A Nanobody Against a LysR-Family Helix-Turn-Helix Protein

A lone glutamate was the only acidic residue in the site studied here, a largely nonpolar surface of helices, loops and a short strand. It belonged to a LysR-family regulatory helix-turn-helix protein from Acinetobacter bohemicus, of which the target sequence may be a single domain. Binding was never measured, and every structure and effect described came from computational prediction.

Target: MQLNALRYFVMVATTGSFAATAKHFQVPPSSVSRFISGLEQEIGQQLFYRNTRSVRLTEIGENTMSKLGMYLILLISLTSRLQVRVLV

Starting nanobody: EVQLVESGGGLVQPGGSLRLSCAASGRGAIFIFMGWFRQAPGQEREFVALIRLRSGSADYSDSAKGRFTISRDNAKNTVYLQMNSLKPEDTGVYFCAALVFTEEIELYWGQGTQVTVSS

Folding the sequences together gives this model.
């Protein structure tokens, strides 16, 4: 699994745009799509619906974002006395 | 330079209400989640509420469910915590937290706002 695939997933899910994500990371849009597809293949589940006019998360995609939120809550609970930089 | 500025804390009687605000700023920053945590004297900081900014999807602690509502105003980069039916147990410093894309994914905290529920 490539580390950039998770970053691309989170940014697409947050911005709603593959193009905006590609611009943010200064990569071709095809790279964003390819890395996310590779992540989907590794987990055996789709994170975004295909063939839609807008960027839409699947139920698994929504659950993945929710798990990230819960993971942050856990990290914050473990490190509440200190400011934490979460690197992905 | 991401900044989170809390406001709206104060002294209120049991059963009362307060609305906390957290104004977020940061050039080039993309805010993913924002939320509220609180800390009573001598206690660890505890989760209160979290909102995913794009969807508006919210999660609450058991103590907050049914009494507190987190909401967002994306035009103002501000989240709110409406706190109703306040109890003395809700007393503490309330901190805003944000998970943010800058060059990487980072967690930021505000300075906190005091909430005191006392007769």
């Amino acid at each position: 699994m490539q580390l950039n695939a998770l970053r691309y997933f989170v940014m697409v899910a947050t911005t709603g745009s593959f193009a905006a994500t590609a611009k943010h990371f200064q990569v071709p849009p095809s790279s964003v799509s390819r890395f996310i597809s590779g992540l989907e293949q590794e987990i055996g589940q789709q994170l975004f619906y295909r063939n839609t006019r807008s960027v839409r998360l699947t139920e698994i995609g929504e659950n993945t974002m929710s798990k990230l939120g819960m993971y942050l809550i856990l990290l914050i609970s473990l490190t509440s006395r200190l400011q934490v930089r979460v690197l992905v | 330079e991401v900044q989170l500025v809390e406001s709206g804390g104060g002294l209120v009687q049991p059963g009362g209400s307060l609305r906390l605000s957290c104004a977020a700023s940061g050039r080039g920053a993309i805010f993913i989640f924002m939320g509220w945590f609180r800390q009573a004297p001598g206690q660890e900081r505890e989760f209160v509420a979290l909102i995913r900014l794009r969807s508006g999807s919210a999660d609450y602690s058991d103590s907050a469910k049914g009494r507190f509502t987190i909401s967002r105003d994306n035009a103002k980069n501000t989240v709110y915590l409406q706190m109703n039916s306040l109890k003395p147990e809700d007393t503490g410093v309330y901190f805003c937290a944000a998970l943010v894309f800058t060059e990487e994914i980072e967690l930021y905290w505000g300075q906190g706002t005091q909430v005191t529920v006392s007769s």

Residues were numbered sequentially along each chain, with no antibody scheme. CDR1, CDR2 and CDR3 denote the nanobody's three binding loops. Each step mutated the best design so far, the incumbent, and was judged against it. The first incumbent was the starting design, which could not be placed on the target with confidence.

Step 1. L107M exchanged a branched leucine in CDR3 for the more flexible methionine. Without a reliable starting pose, Leu107 had no assignable contacts. What L107M did to predicted binding was leave it about as it was. The variant also lacked a definite placement, and the starting design stayed.

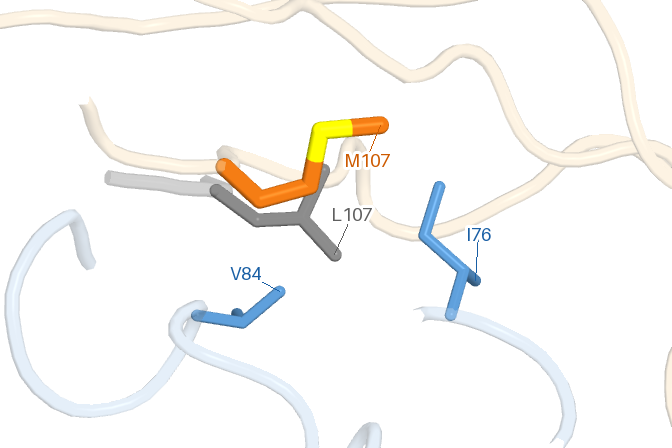
L107M near target Ile76 and Val84, with the old side chain in gray, the new one in orange and the target's residues in blue. In every panel, a dashed line is a polar contact in that particular model; the text follows the consensus of the predictions, so the two can differ.

Step 2. R52Y/F101I/L107K removed a positive charge from CDR2, while CDR3 lost a ring and gained a lysine. None of the old residues had known partners. The case with this variant was as follows: it was predicted to bind about the same. It too found no settled pose, so the comparison said little about these positions, and it was set aside.

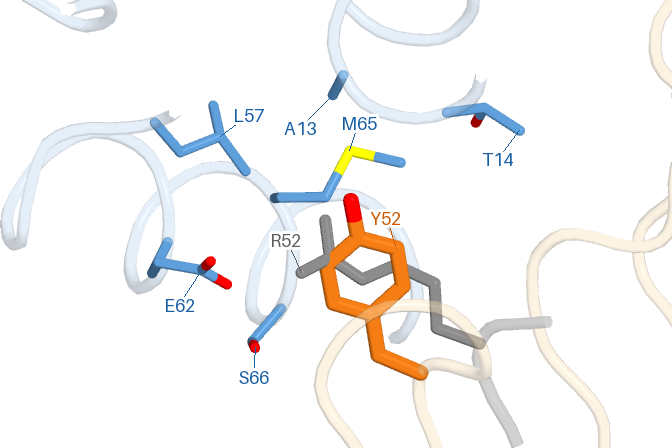
R52Y beside target Ala13, Thr14, Glu62 and Met65.

Step 3. D59Q replaced an aspartate in CDR2, whose contacts were likewise undefined, with a longer, neutral amide. Summed up briefly, its predicted binding was far better. The nanobody now took a definite pose, in which Gln59 lay against target Ser66 and hydrogen-bonded to its backbone. An amide can donate a hydrogen bond where a carboxylate cannot, and removing a negative charge near the helix bearing target Glu62 may also have helped. This variant became the incumbent.

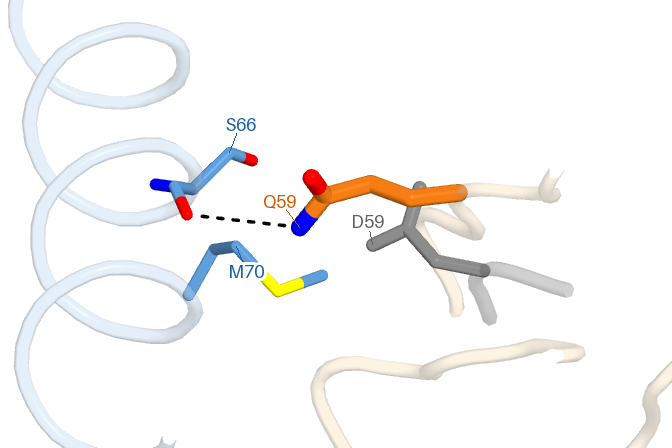
D59Q beside target Ser66 and Met70.

Step 4. S57E/F101V put an acid in CDR2, where Ser57 had grazed target Ser66, and shrank Phe101 of CDR3, which had rested on target Val10, Met11 and Phe25. Binding after S57E/F101V was, by prediction, greatly reduced. No dependable pose remained. Valine may have underfilled the nonpolar patch, or the new glutamate may have been repelled by target Glu62, but the two effects could not be separated.

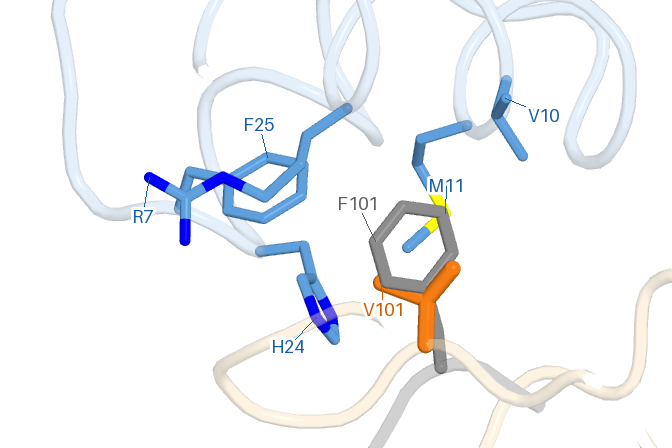
F101V among target Val10, Met11, His24 and Phe25.

Step 5. F33L/E104S altered Phe33 of CDR1, which lay across target Met65, Ser66 and Gly69, and Glu104 of CDR3, which touched target Leu87. What the pair did to modelled binding was weaken it severely. The placement became uncertain. A glycine leaves a flat spot on a helix that suits an aromatic ring, so leucine was possibly a poor substitute, although the loss of Glu104 may have contributed.

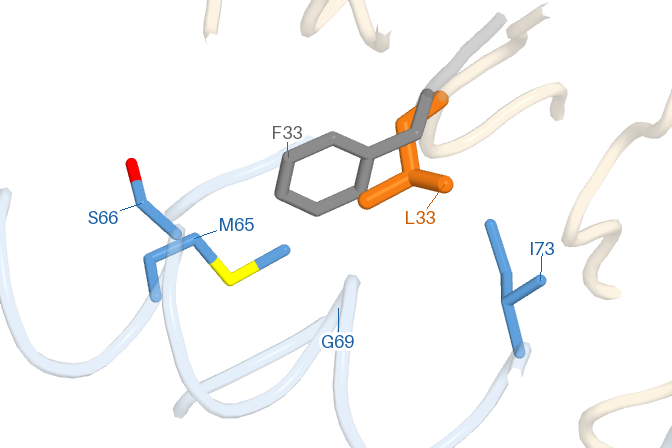
F33L facing target Met65, Ser66, Gly69 and Ile73.

Step 6. L50Y enlarged a CDR2 leucine that sat against target Met70 and Ile73. The verdict on this variant was that it was expected to bind far worse. Tyr50 kept the Ile73 contact and hydrogen-bonded to the backbone of target Ser66, but binder Gln59 lost its own bond to that residue. In CDR3, Ile105 and Leu107 parted from target Leu72 and Ile73, respectively. The ring was probably too bulky, gaining one polar contact at the expense of the surrounding fit.

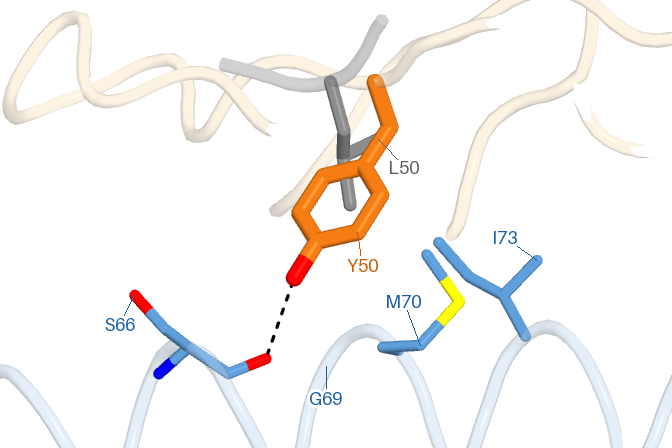
L50Y next to target Ser66, Gly69, Met70 and Ile73.

Step 7. F101L changed only the CDR3 phenylalanine that covered target Val10, Met11 and Phe25. In short, its computed binding was much worse. The nanobody could no longer be positioned reliably. Since leucine is also hydrophobic, the patch seemed to need the breadth of a ring, perhaps for aromatic contact with target Phe25.

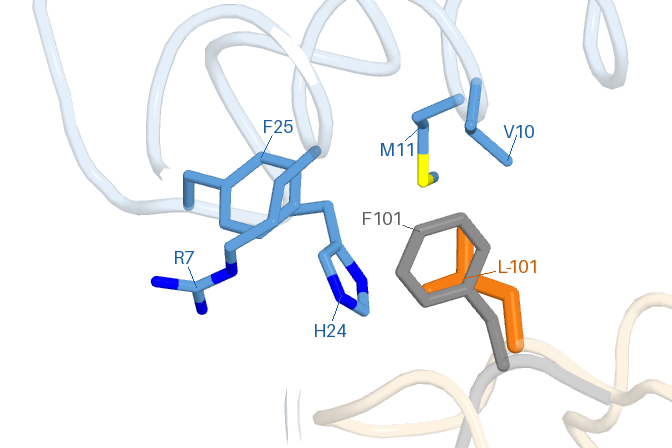
F101L with target Arg7, Val10, Met11, His24 and Phe25.

Step 8. R52I made a charged CDR2 residue nonpolar. Arg52 had formed a salt bridge with target Glu62, hydrogen-bonded to the backbone of target Ala13 and leaned on target Met65. Predicted binding after R52I was sharply reduced. No clear pose survived. Isoleucine offered neither the charge, the reach nor the hydrogen-bond donors of arginine, which had apparently tied the binder to two target helices at once.

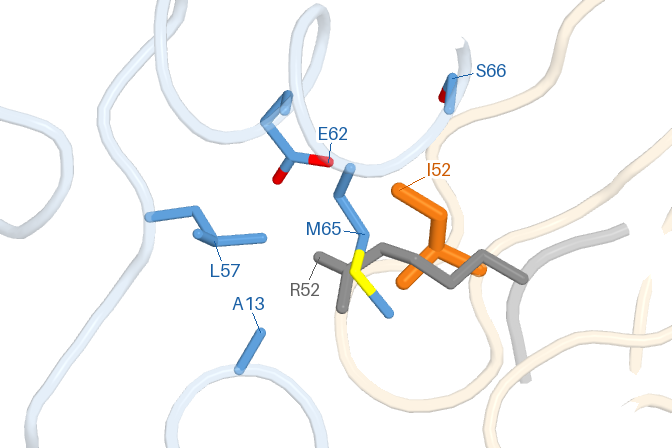
R52I near target Ala13, Leu57, Glu62 and Met65.

Step 9. I32H/E104W placed a polar ring in CDR1, where Ile32 had touched target Val10, and a large indole in CDR3, where Glu104 had met target Leu87. What these mutations did to predicted binding was weaken it greatly. The variant's contacts could not be established. Histidine may have been ill suited to a nonpolar neighbor, or tryptophan too large, and neither was tested alone.

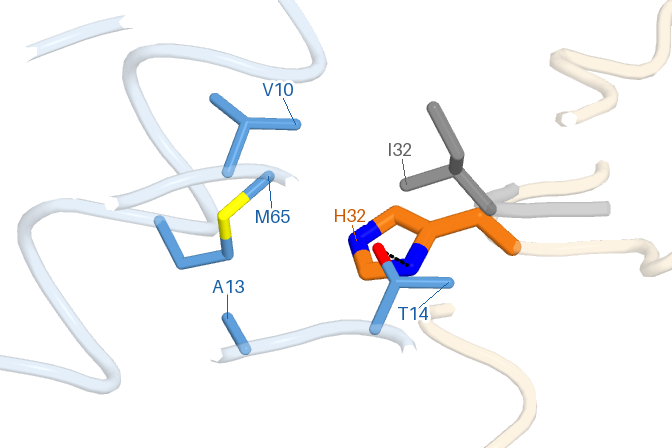
I32H beside target Val10, Ala13, Thr14 and Met65.

Step 10. F33Y/F101V added a hydroxyl to the CDR1 ring over target Met65, Ser66 and Gly69, and removed the CDR3 ring from target Val10, Met11 and Phe25. Matters stood thus with the variant: it was modelled as binding far worse. It had no trustworthy pose. In light of step 7, losing binder Phe101 could have been enough, so little could be inferred about Tyr33.

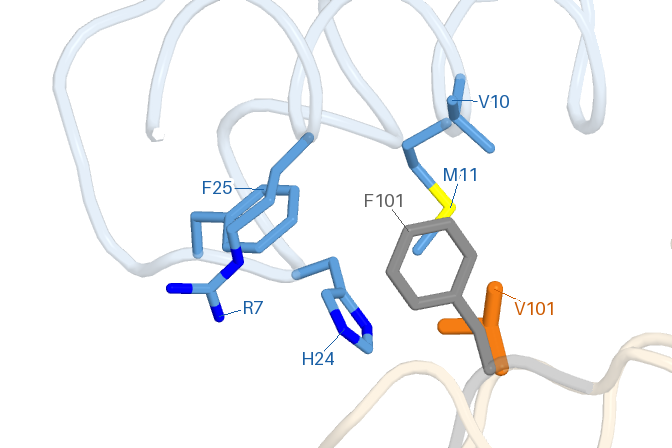
F101V, laid onto the earlier design's pose, with target Val10, Met11 and Phe25.

Step 11. R52T/Q59D changed two CDR2 residues, the arginine that engaged target Ala13, Glu62 and Met65 and the glutamine bonded to target Ser66. Put briefly, predicted binding was far poorer. The pose was again undefined. Either mutation might have sufficed, since one removed the arginine examined in step 8 and the other reversed step 3. Together they also made the loop more negative near the target's glutamate.

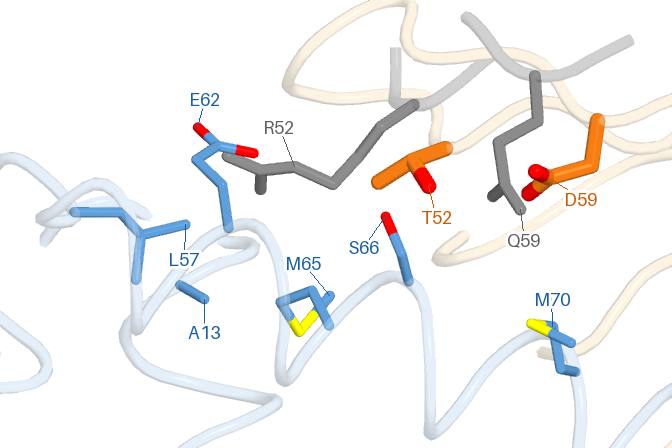
R52T/Q59D near target Ala13, Glu62, Met65, Ser66 and Met70.

Step 12. F33Y/S57T/F101I involved all three loops. Phe33 had covered target Met65, Ser66 and Gly69, Ser57 had brushed that same serine, and Phe101 had occupied the patch around target Met11. Binding after the triple mutation was, as computed, heavily reduced. No firm placement emerged. Isoleucine in place of the Phe101 ring was the likeliest cause, though its companions could not be cleared. The incumbent still carried only D59Q.

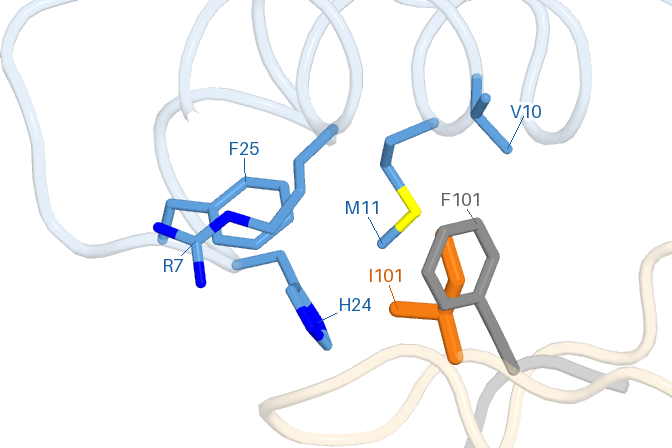
F101I among target Val10, Met11, His24 and Phe25.

Step 13. S57R/I105Y lengthened the CDR2 serine at the edge of target Ser66 and made an aromatic residue of Ile105 in CDR3, which had contacted target Leu72 and Val88. What the pair did to predicted binding was strengthen it. The pose shifted, and Arg57 joined binder Arg52 in forming a salt bridge with target Glu62. Tyr105 settled against target Arg7, Val10, Met11 and Phe25 and hydrogen-bonded to the backbones of Arg7 and Met11, while its main chain paired with that of target Val86. Binder Ile30, Ile32 and Leu50 gained contacts, whereas Phe47 and Leu99 lost some and Gln59 gave up its hydrogen bond. Added charge pairing and a ring able both to pack and to hydrogen-bond plausibly outweighed those losses. Both mutations were carried forward, their separate shares unknown.

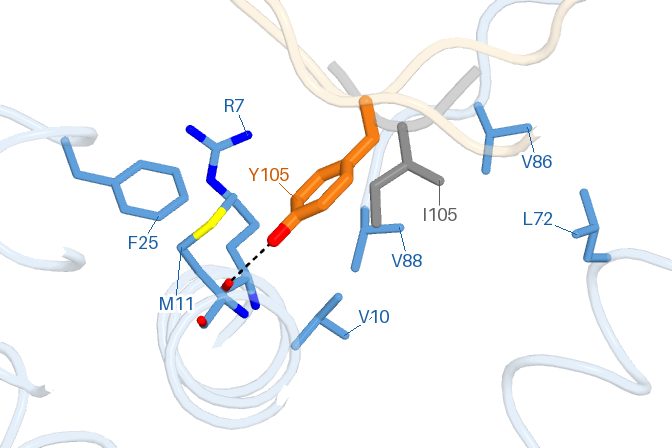
I105Y with target Arg7, Val10, Met11, Phe25, Leu72 and Val86.

Step 14. F31Y/R54A/E106L changed Phe31 of CDR1, which scarcely reached target Thr14, Arg54 of CDR2, which rested on that threonine, and Glu106 of CDR3, which formed a salt bridge with target Arg85. The finding for this variant was that it was expected to bind better. Tyr31 remained peripheral, and Ala54 kept the threonine contact. Leu106 lay along target Arg85, while binder Glu104 moved its salt bridge from target Arg7 to Arg85. Binder Tyr105 and Trp109 also picked up target Leu87 and Thr79, respectively. Giving Arg85 both a nonpolar neighbor and a counter-charge may have helped, but no mutation was isolated. All three entered the incumbent.

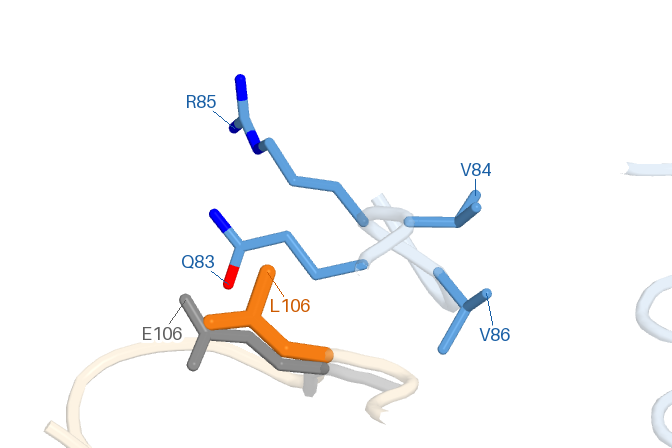
E106L alongside target Gln83, Val84, Arg85 and Val86.

Step 15. F33Y/L106I/L107W revisited Phe33 of CDR1, now on target Met65, Leu68, Gly69 and Leu72, and changed two CDR3 leucines. Leu106 had touched target Arg85, and Leu107 had nestled among target Leu72, Leu75, Ile76 and Val86. In a word, the predicted effect was neutral. Tyr33 packed less widely but hydrogen-bonded to the backbone of target Met65, and Ile106 turned to target Gln83. Trp107 retained target Ile76 and the main-chain bond to target Val84, while binder Leu99 and Trp109 lost some packing. The new hydrogen bond perhaps offset the thinner contacts. The incumbent stayed.

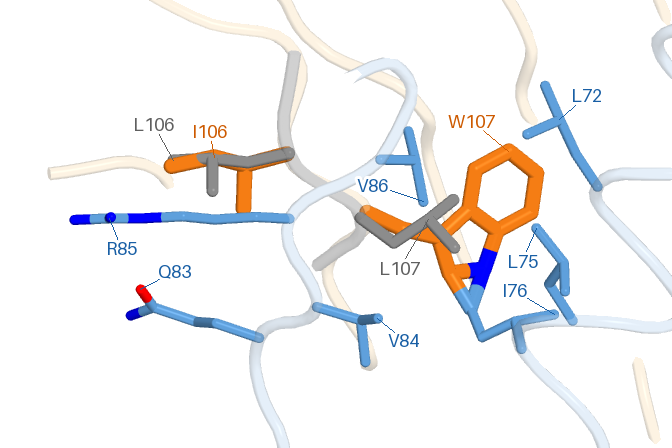
L106I/L107W near target Leu72, Leu75, Ile76 and Gln83 through Val86.

Step 16. R52L/Q59N/Y105L replaced the CDR2 arginine on target Glu62 and Met65, shortened the lightly engaged Gln59 of the same loop, and removed the CDR3 tyrosine lodged between target Met11, Val86 and their neighbors. Modelled binding after these mutations was greatly reduced. The complex lost its defined pose. Leucine could reproduce neither the salt bridge nor the tyrosine's side-chain hydrogen bonds, which probably mattered more than the shorter amide.

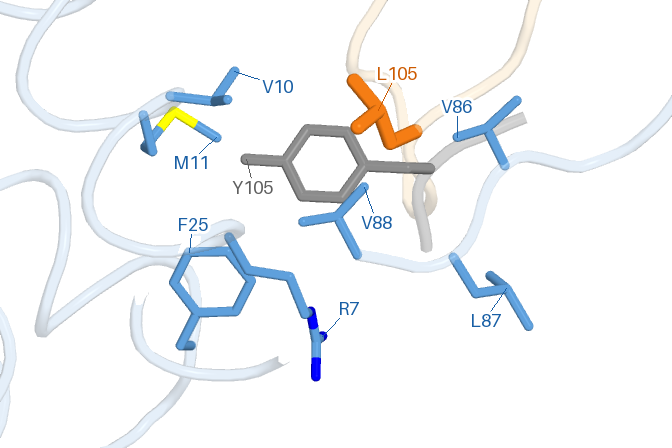
Y105L among target Arg7, Val10, Met11, Phe25, Val86 and Leu87.

Step 17. L99V trimmed a CDR3 leucine that touched target Leu72. What it did to computed binding was leave it essentially unchanged. Val99 still reached that residue, although binder Leu107 lost target Leu72 and Val86, and Trp109 lost target Ser80. The position seemed to accept a smaller hydrophobe, but the contacts did not explain why those losses cost so little. The incumbent kept Leu99.

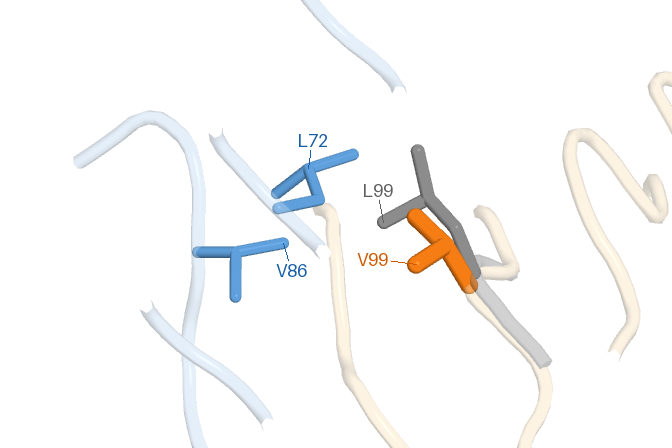
L99V beside target Leu72 and Val86.

Step 18. A54T/E104D/Y105K enlarged the CDR2 alanine on target Thr14, shortened the CDR3 acid paired with target Arg85, and substituted lysine for the tyrosine packed against target Arg7, Val10, Met11 and Phe25. In sum, predicted binding was far worse. In a shifted pose, Thr54 only skimmed target Ala13 and Thr14, and neither Asp104 nor Lys105 held a steady contact. Binder Ile30 and Phe101 lost target His24 and Phe33 lost target Leu72, though Gln59 gained target Met70. A positive charge was probably unwelcome in a nonpolar pocket beside target Arg7, and aspartate may have been too short for the salt bridge.

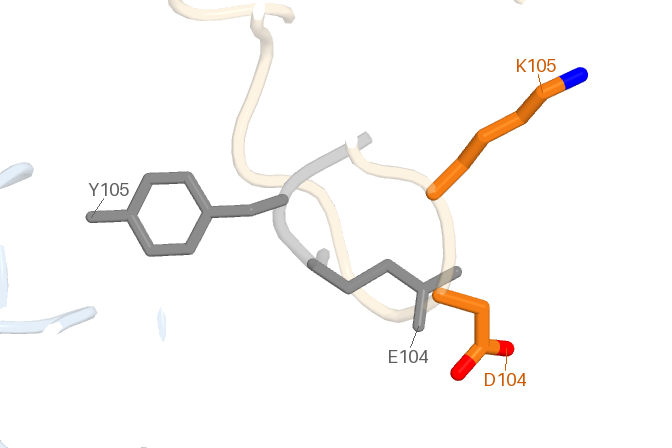
E104D/Y105K, with the earlier binder laid onto the variant's pose and no target residues drawn.

The best design overall was that of step 14, carrying F31Y/R54A/S57R/D59Q/I105Y/E106L. It had a confidently modelled interface and was predicted to bind far better than the start.

Final nanobody: EVQLVESGGGLVQPGGSLRLSCAASGRGAIYIFMGWFRQAPGQEREFVALIRLASGRAQYSDSAKGRFTISRDNAKNTVYLQMNSLKPEDTGVYFCAALVFTEEYLLYWGQGTQVTVSS

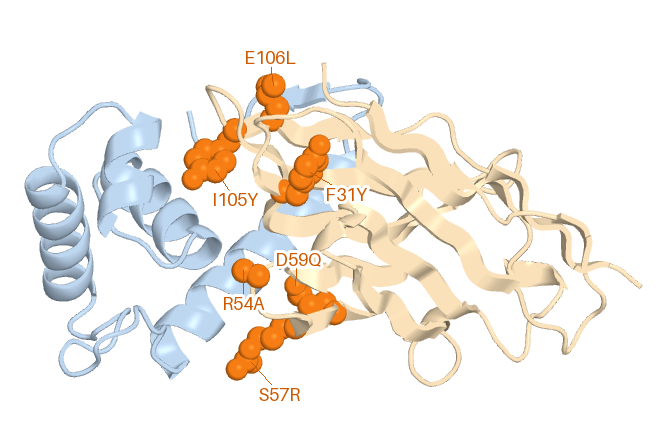
The whole final complex, with the target in pale blue, the binder in pale orange and the side chains that differ from the start as orange spheres.

The predictions favored a binder that served three parts of this target. At the patch formed by target Val10, Met11 and Phe25, they favored aromatic rings, supplied by Phe101 and Tyr105 and flanked by the nonpolar Ile30 and Ile32. Along the helix bearing target Glu62, they favored long, positive side chains at binder positions 52 and 57, a neutral glutamine at 59, a ring at 33 and a compact leucine at 50. At the target's strand and adjoining loops, the favored design made main-chain hydrogen bonds through Tyr105, Leu107 and Trp109, and set Glu104 and Leu106 against target Arg85.

Binder positions 99, 106 and 107 tolerated the other hydrophobic residues tried. The clearest things to avoid, each shown by a single mutation, were losing the ring at 101, losing the arginine at 52, placing a bulky tyrosine at 50 and leaving an aspartate at 59. With less certainty, because the mutations came in groups, the predictions also disfavored an acid at 57 and leucine or lysine in place of Tyr105.